Questions and answers on a minibinder for formiminotransferase-cyclodeaminase

The target is formiminotransferase-cyclodeaminase from Peptacetobacter, an enzyme of histidine breakdown; the chain shown may be one domain of it: MNIVDKSCVEFIEVLSSREPVPGGGGAAAFVGAIGVALGNMVANLTIGKKKYAEYEEEIKELLKEAKEIEAELLSMVDRDAECFMPLSQTYGLPTSTEEEREYKTKRMEVVLKQACEIPYKAAKVCFKAIKIHENIVDKSSRIVISDIGVGVQCLRACLLGSKLNVKINTKSMKDREYADKISKEVNEIVEEGIAICDQVFERVVEIMEE
The binder is a 75-residue helical minibinder, and its starting sequence is: NKEKEAFKKYYEFAASEEFSALYNLLDGDKDHPIVKKFTKEELKTALDTYKSAAEKVGKDTSSITKAVEEFLKNN

The predicted pose of the binder on its target:
Amino acid sequence: MNIVDKSCVEFIEVLSSREPVPGGGGAAAFVGAIGVALGNMVANLTIGKKKYAEYEEEIKELLKEAKEIEAELLSMVDRDAECFMPLSQTYGLPTSTEEEREYKTKRMEVVLKQACEIPYKAAKVCFKAIKIHENIVDKSSRIVISDIGVGVQCLRACLLGSKLNVKINTKSMKDREYADKISKEVNEIVEEGIAICDQVFERVVEIMEE
Amino acid sequence: NKEKEAFKKYYEFAASEEFSALYNLLDGDKDHPIVKKFTKEELKTALDTYKSAAEKVGKDTSSITKAVEEFLKNN
Repeated sequence: MNIVDKSCVEFIEVLSSREPVPGGGGAAAFVGAIGVALGNMVANLTIGKKKYAEYEEEIKELLKEAKEIEAELLSMVDRDAECFMPLSQTYGLPTSTEEEREYKTKRMEVVLKQACEIPYKAAKVCFKAIKIHENIVDKSSRIVISDIGVGVQCLRACLLGSKLNVKINTKSMKDREYADKISKEVNEIVEEGIAICDQVFERVVEIMEE
Repeated sequence: NKEKEAFKKYYEFAASEEFSALYNLLDGDKDHPIVKKFTKEELKTALDTYKSAAEKVGKDTSSITKAVEEFLKNN
């Protein structure tokens, strides 16, 4: 059974324990999925309203994309957890001989890259969800607009958390070309994404004060 | 015991470049450098290894199998 198939209470209990998974990577992805779900809720509550009819087809298309992102982020909770045991087992490989040291070094680079790509991909899809929130903030029902604001704060946390989880893995890599490239890409995504989250949040507050 | 040995073998395969290639095909990234490192025959072998190891530890193999088989058929 996947981690995300258990109750929310169970998820929190295990996250707050000494168990190795889920950890910060799974938590960031899960918070991101909540952020997407809030945007999806607002979209669902806007569709069918006469006042917003001119946006309805656009919102339906965005909702379709957003539901795929939601599922993707949820899947990353378990995918992040799946990286733990291969990494842990590889870290425990013997180093008594030169052959053993070379083997371990080679396998460590593989598992570090595997573990790094999950938060990297989470940041990329999180950014897409941020753009969707930006697109719909002025096209959504005023009654529930605060949930766009809550949503972008969740996505902001997912983005920054993913940056940290990339950094933990790139810090240990020997392949500096890969590490530097993925770090640069993540930093650019995060810098732009948090700026958009802040702008959308401010827009939500303005709407609520109107 | 048998259960511990099956998980050990699964995690050993999961720590391979072949496993990375299969997972990138699951994500639809057929042009990822790690995927391009392997021939179609090598990817088929990796898929068979994955299915054997993953099934012994009770993991659902259907999503990766579908993605890799579609790739091999169309490329």

Where does the binder sit? It lies against target helices, near R79, E82, M85, P86, Q89, R107, V110, V111, Q114, E117, Y120, K121 and Y178. This surface mixes a greasy patch (M85, P86, V110) with charged and polar residues. In the starting model, binder helix 1 places Y11 on M85 and P86, while the backbone of K8, E12, A14, A15 and S16 hydrogen-bonds to Q89, R107 or Q114. On helix 2, E17 rests on V110, S20 hydrogen-bonds to Q114, Y23 to E82 and N24 to K121, and D27 forms salt bridges with R79 and K121. In loops, H32 hydrogen-bonds to E117 and K59 pairs with E82. All structures and binding outcomes here are computed, and none is measured.

What is the expected binding outcome of Y to F at position 11, E to K at position 17, F to E at position 19 and S to L at position 20, relative to the starting design?
Result: Likely much impaired, so the starting design remains the current lead. In the lead, Y11 covers M85 and P86, E17 rests on V110, F19 skims Q114 and S20 hydrogen-bonds to Q114. The mutant has no reliable modelled placement. Leucine cannot replace serine's hydrogen bond, which may contribute, but four replacements share the loss.

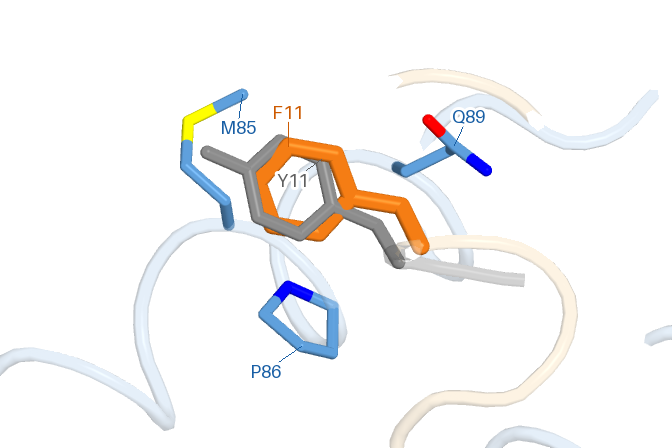
Y to F at position 11 near target residues M85, P86 and Q89, with the old side chain gray, the new one orange and the target blue; the mutant is laid onto the earlier pose. These views use one predicted model apiece and draw its polar contacts as dashes; some don't hold up in repeat predictions, and the text doesn't count them.

Imagine a binder that differs from the current lead only by A to G at position 15, at the end of helix 1. How does its affinity compare?
Result: Higher predicted affinity, and G15 is carried forward. A15 makes a backbone hydrogen bond to R107; G15 sits only loosely among P86, R107, V110, V111 and Q114. Y10 gains a hydrogen bond to E82, while A14 loses its packing on P86. Glycine's small size may let the helix end settle closer, though the contacts do not prove it.

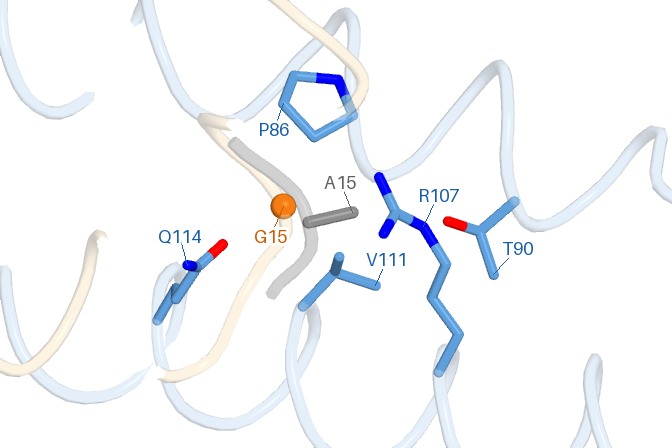
A to G at position 15, with target residues P86, T90, R107, V111 and Q114.

Is complex formation favoured or disfavoured by Y to F at position 11, A to Q at position 14, F to Y at position 19 and K to R at position 59?
Result: Strongly disfavoured, by prediction; the lead stands. Before the change, Y11 packs on M85 and P86, the backbone of A14 bonds to Q114, F19 lies near E82 and Q114, and K59 pairs with E82. Afterwards the binding pose is uncertain. Arginine keeps the positive charge at 59, so lost charge there cannot be the reason, and the contacts do not single out another.

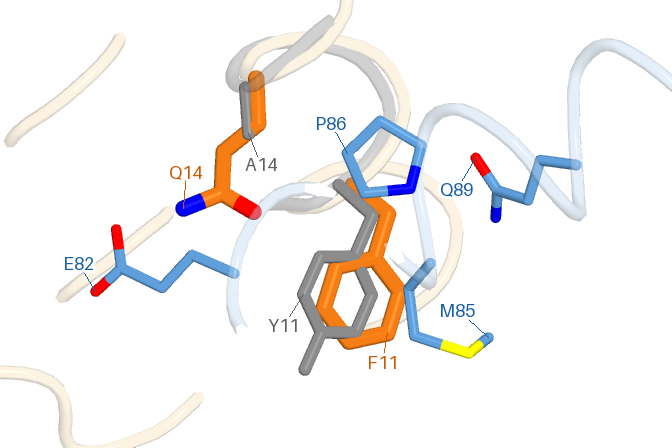
Y to F at position 11 and A to Q at position 14, with target residues E82, M85, P86 and Q89.

What is the expected outcome of Y to F at position 10, A to L at position 14, S to A at position 16 and E to D at position 17, relative to the current lead?
Result: Likely much impaired, and the lead is kept. Y10 hydrogen-bonds to E82 and packs on it, the backbones of A14 and S16 bond to Q114, and E17 covers V110. The mutant's model gives no dependable contacts. Phenylalanine lacks the hydroxyl that tyrosine offers near E82, a possible part of the loss, but the replacements are not separated.

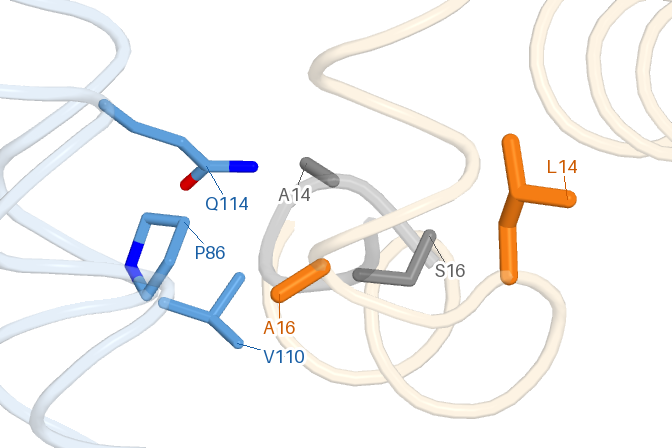
S to A at position 16 and A to L at position 14, laid onto the earlier pose, with target residues P86, V110 and Q114.

Imagine a version of the current lead with A to V at position 14, on helix 1, and H to R at position 32, in a loop. How does its affinity compare?
Result: Higher predicted affinity, and both replacements join the lead. V14 keeps the backbone bond to Q114 and adds packing on P86. At position 32, a hydrogen bond to E117 becomes a salt bridge, although R32 also lies close to the like-charged K121. Y23 now touches C83, and D29 pairs with K121. Arginine's charge suits E117, but the pair shares the credit.

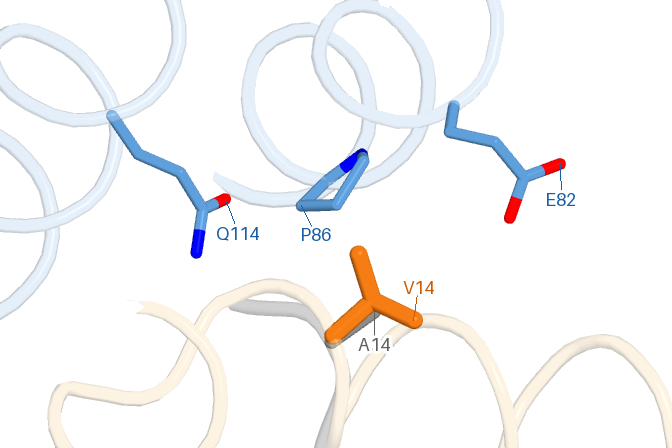
A to V at position 14, with target residues E82, P86 and Q114.

Is complex formation favoured or disfavoured by V to T at position 14 alone?
Result: Neither; predicted binding is about unchanged, and V14 stays in the lead. T14 keeps the backbone bond to Q114 but gives up packing on P86. Elsewhere Y23 gains a hydrogen bond to R79 and N24 loses one to K121. Threonine is close to valine in size but more polar, which may be why the swap is tolerated.

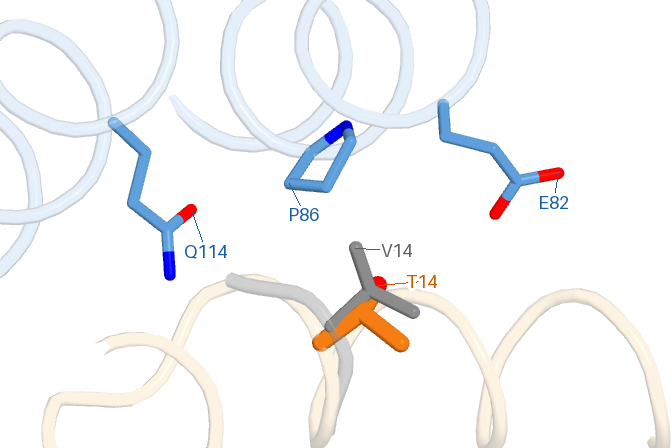
V to T at position 14, with target residues E82, P86 and Q114.

What is the expected outcome of T to K at position 45, on helix 4, relative to the current lead?
Result: Likely comparable, so the lead is unchanged. Neither T45 nor K45 has a lasting contact with the target. A new positive charge this far from the interface would be expected to matter little.

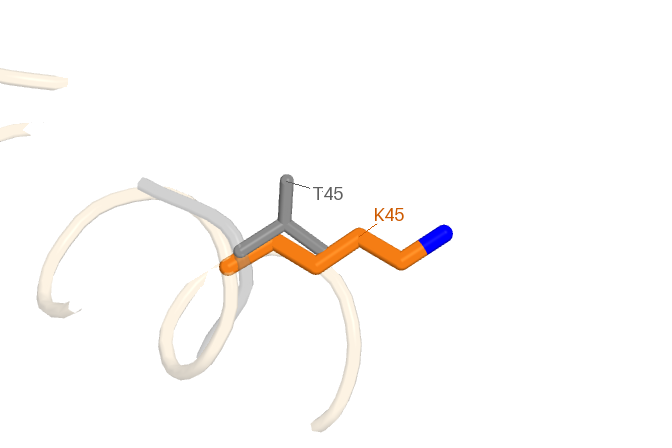
T to K at position 45, with no target residue close enough to be drawn.

Imagine the current lead with E to Q at position 12, S to W at position 16, F to N at position 19 and N to E at position 24. How does its affinity compare?
Result: Much lower predicted affinity, and the lead holds. E12 bonds to R107 through its backbone, S16 lies near R107, V110 and Q114, F19 grazes Q114, and N24 hydrogen-bonds to K121. The mutant cannot be placed with confidence. Tryptophan is far bulkier than serine and may crowd the tight loop, but its share is unresolved.

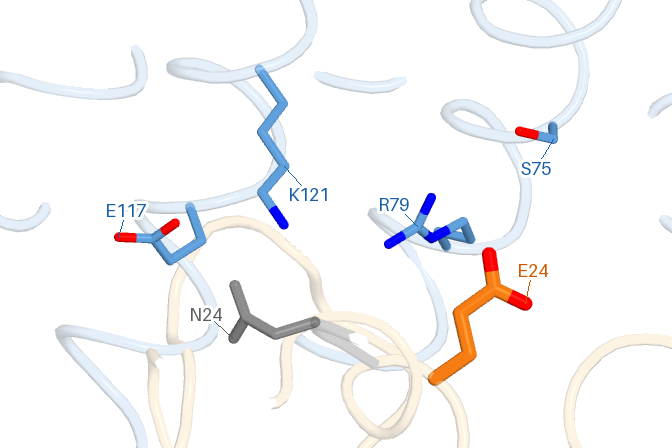
N to E at position 24, laid onto the earlier pose, with target residues S75, R79, E117 and K121.

Is complex formation favoured or disfavoured by K to E at position 8, V to T at position 14, F to Q at position 19 and N to Q at position 24?
Result: Favoured, by prediction, and all four replacements enter the lead. E8 loses the backbone bond to Q89 and stays only nearby. T14 keeps its backbone bond to Q114 without the packing on P86, and Q19 still grazes Q114. Q24 hydrogen-bonds to both E117 and K121, where N24 reached only K121; Y23 loses its packing on R79 and C83. Glutamine's longer polar side chain may help at 24. V to T was neutral alone, so the gain probably needs the other replacements.

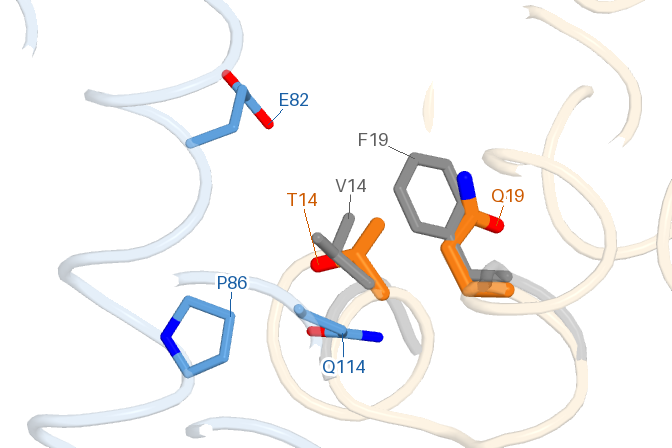
V to T at position 14 and F to Q at position 19, with target residues E82, P86 and Q114.

What is the expected outcome of K to Q at position 59, in a loop, relative to the current lead?
Result: Likely much impaired, and K59 is retained. K59 packs on E82 and forms a salt bridge with it; Q59 has no stable contact with the target. Glutamine is uncharged and cannot make that salt bridge, a plausible reason for the large loss from a single replacement.

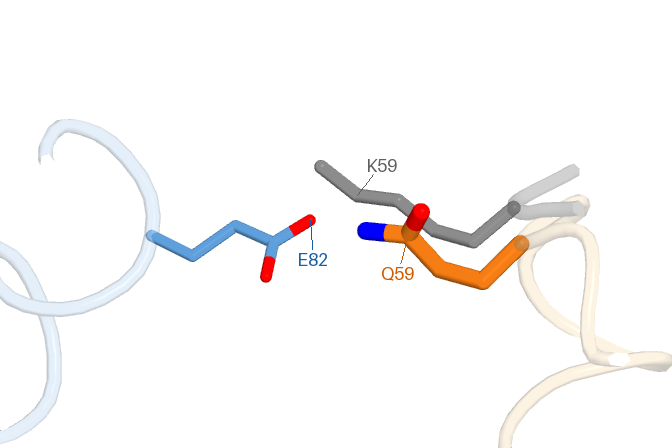
K to Q at position 59, with target residue E82.

Imagine the current lead with F to Y at position 7, S to T at position 16, R to H at position 32 and S to K at position 63. How does its affinity compare?
Result: Much lower predicted affinity, so the lead stays. Positions 7 and 63 lack steady target contacts before and after, and T16 keeps the backbone bond to Q114. H32 only sits near E117, where R32 forms a salt bridge, and Y11 loses its backbone bond to R107. The weaker charge pairing at 32 may contribute, but the cause is not isolated.

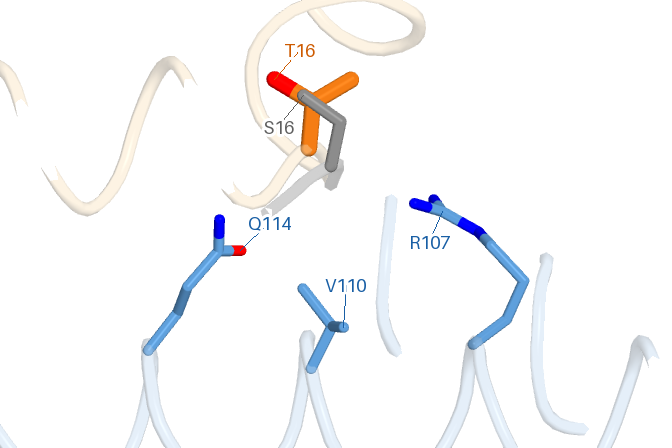
S to T at position 16, with target residues R107, V110 and Q114.

Is complex formation favoured or disfavoured by Y to D at position 11 alone, on helix 1?
Result: Strongly disfavoured, by prediction; Y11 stays. Y11 packs on M85 and P86 and bonds to R107 through its backbone, and D11 has no steady contact. Y10 loses its packing on E82, and the backbone bonds of E12 to R107 and T14 to Q114 vanish. New contacts from T14 to P86 and from Y23 to R79 and E82 do not make up for this. A small charged side chain is probably a poor match for a greasy patch.

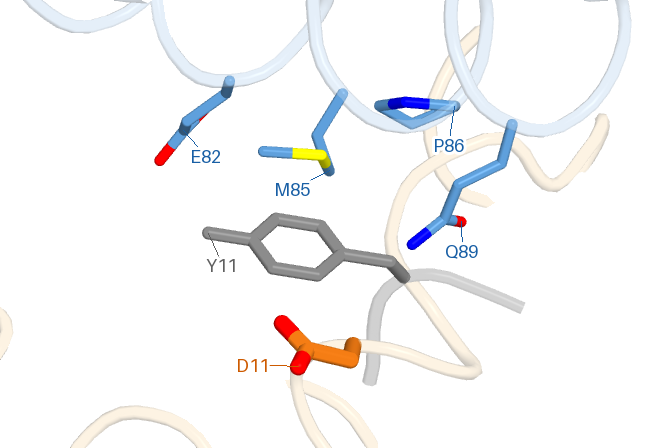
Y to D at position 11, with target residues E82, M85, P86 and Q89.

What is the expected outcome of Y to L at position 11, G to S at position 15, Y to F at position 23 and K to V at position 59, relative to the current lead?
Result: Likely much impaired, and the lead is kept. Y11 covers M85 and P86, G15 bonds to R107 through its backbone, Y23 lies near R79, Q114 and K121, and K59 pairs with E82. The mutant's pose is unreliable. Valine cannot carry lysine's charge opposite E82, which may be part of the problem alongside the other three replacements.

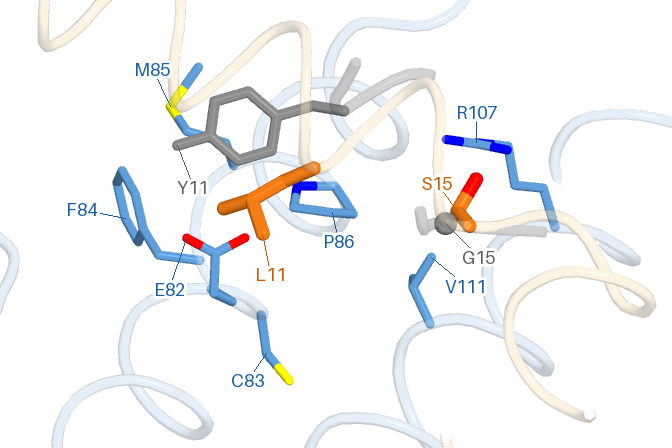
Y to L at position 11 and G to S at position 15, laid onto the earlier pose, with target residues E82, C83, F84, M85, P86, R107 and V111.

Imagine the current lead changed only by S to Q at position 20, on helix 2. How does its affinity compare?
Result: Much lower predicted affinity, and S20 remains. S20 hydrogen-bonds to Q114; with Q20 the model finds no trustworthy arrangement. Glutamine is also polar, so its greater size is the likelier difficulty.

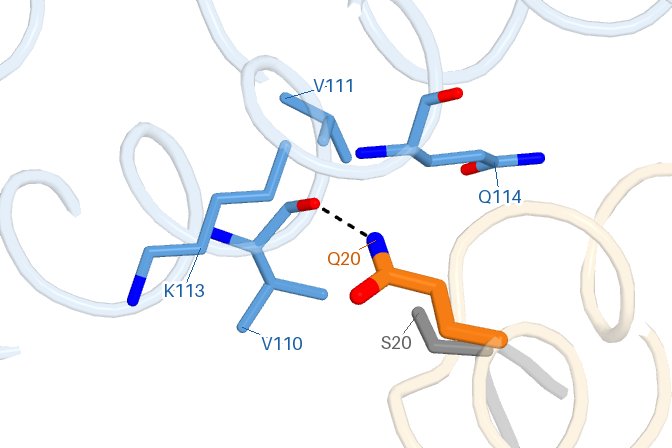
S to Q at position 20, with target residues V110, V111, K113 and Q114.

Is complex formation favoured or disfavoured by E to N at position 8 and D to S at position 27?
Result: Strongly disfavoured, by prediction, and the lead stands. E8 merely lies near Q89, whereas D27 forms salt bridges with R79 and K121 and packs on K121. The mutant's contacts cannot be read with confidence. Serine has no charge to offer the two basic residues, a likely contributor, although position 8 changes too.

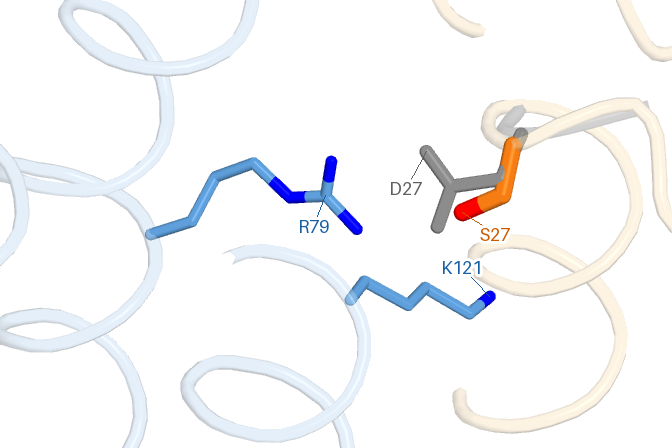
D to S at position 27, laid onto the earlier pose, with target residues R79 and K121.

What is the expected outcome of E to D at position 12, S to P at position 16, E to Q at position 17 and D to E at position 27, relative to the current lead?
Result: Likely much impaired, with the lead unchanged. The backbones of E12 and S16 bond to R107 and Q114, E17 packs on V110, and D27 pairs with R79 and K121. No dependable pose survives. Glutamate keeps the charge at 27, so charge loss there is not the explanation; rigid proline may disturb the loop at 16, but this is untested alone.

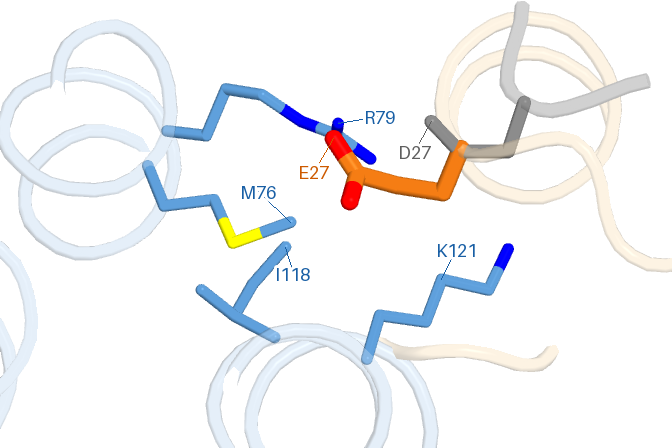
D to E at position 27, laid onto the earlier pose, with target residues M76, R79, I118 and K121.

Imagine the current lead with S to F at position 20 and K to I at position 59. How does its affinity compare?
Result: Much lower predicted affinity, and the lead holds. S20 hydrogen-bonds to Q114, and K59 packs on and pairs with E82; the mutant has no settled pose. Phenylalanine is large and isoleucine uncharged, so both sites may suffer, in proportions the model does not reveal.

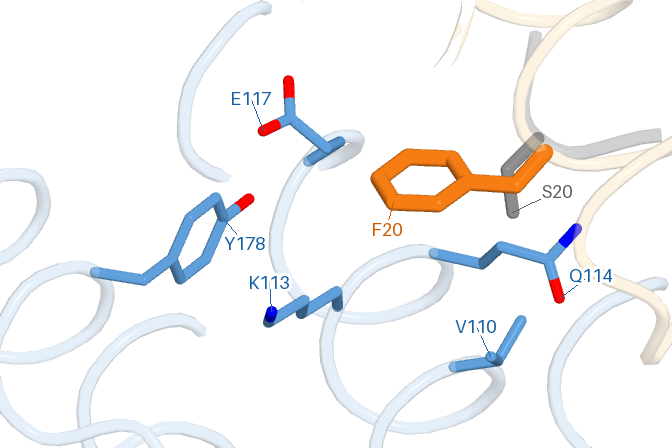
S to F at position 20, with target residues V110, K113, Q114, E117 and Y178.

Is complex formation favoured or disfavoured by E to Q at position 8 and Y to E at position 10, both on helix 1?
Result: Strongly disfavoured, by prediction, and neither replacement is adopted. E8 lies loosely near Q89, while Y10 hydrogen-bonds to E82 and packs on it. The mutant's placement is unclear. Glutamate at 10 would bring a negative charge towards E82, a plausible source of repulsion, though position 8 changes as well.

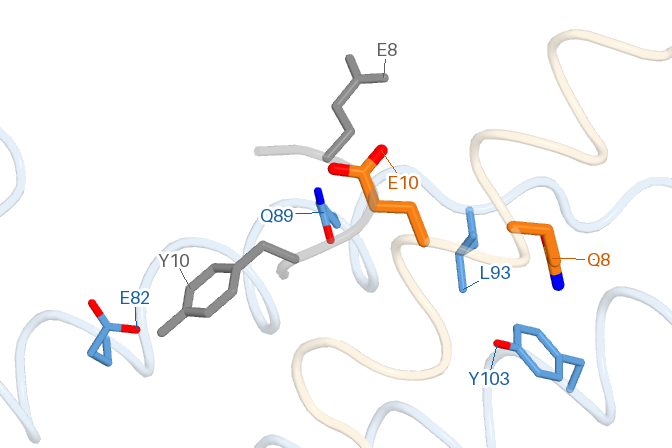
E to Q at position 8 and Y to E at position 10, laid onto the earlier pose, with target residues E82, Q89, L93 and Y103.

Which design is the overall best? It is the lead carrying E8, T14, G15, Q19, Q24 and R32, predicted to bind far better than the starting design: NKEKEAFEKYYEFTGSEEQSALYQLLDGDKDRPIVKKFTKEELKTALDTYKSAAEKVGKDTSSITKAVEEFLKNN

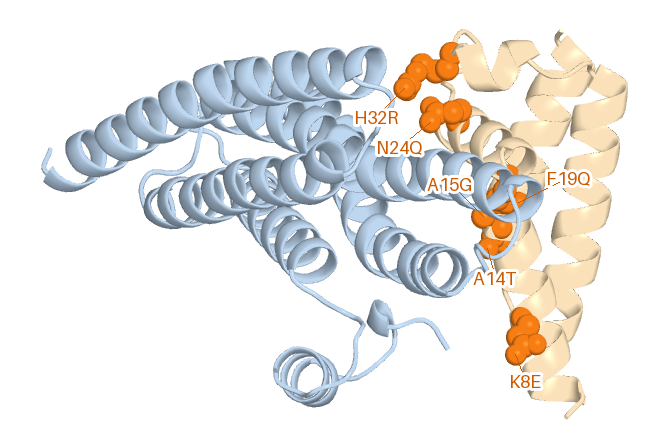
The whole final complex, with the target pale blue, the binder pale orange and the side chains that differ from the start as orange spheres.

What does this target want from a binder? The predictions favor tyrosine at 11 over M85 and P86; aspartate fails there alone, while phenylalanine and leucine fail only in company, so the value of the hydroxyl is open. They favor lysine at 59 to pair with E82: glutamine fails alone, and arginine's failure in a group leaves it unsettled. Position 20 wants a small serine beside Q114, since glutamine fails alone and the other larger side chains fail in groups. Position 15 favors glycine over alanine.

Other lessons are less certain. Position 14 accepts valine or threonine about equally, while glutamine and leucine appear only in failing groups. Arginine at 32 and glutamine at 24 sit in improved designs and offer polar or charged contacts to E117, but neither is tested alone. Tyrosine at 10, serine at 16, glutamate at 17 and aspartate at 27 are best kept, as every group that changes them is predicted to do much worse. The things to avoid are a negative charge at 11, loss of the positive charge at 59 and added bulk at 20.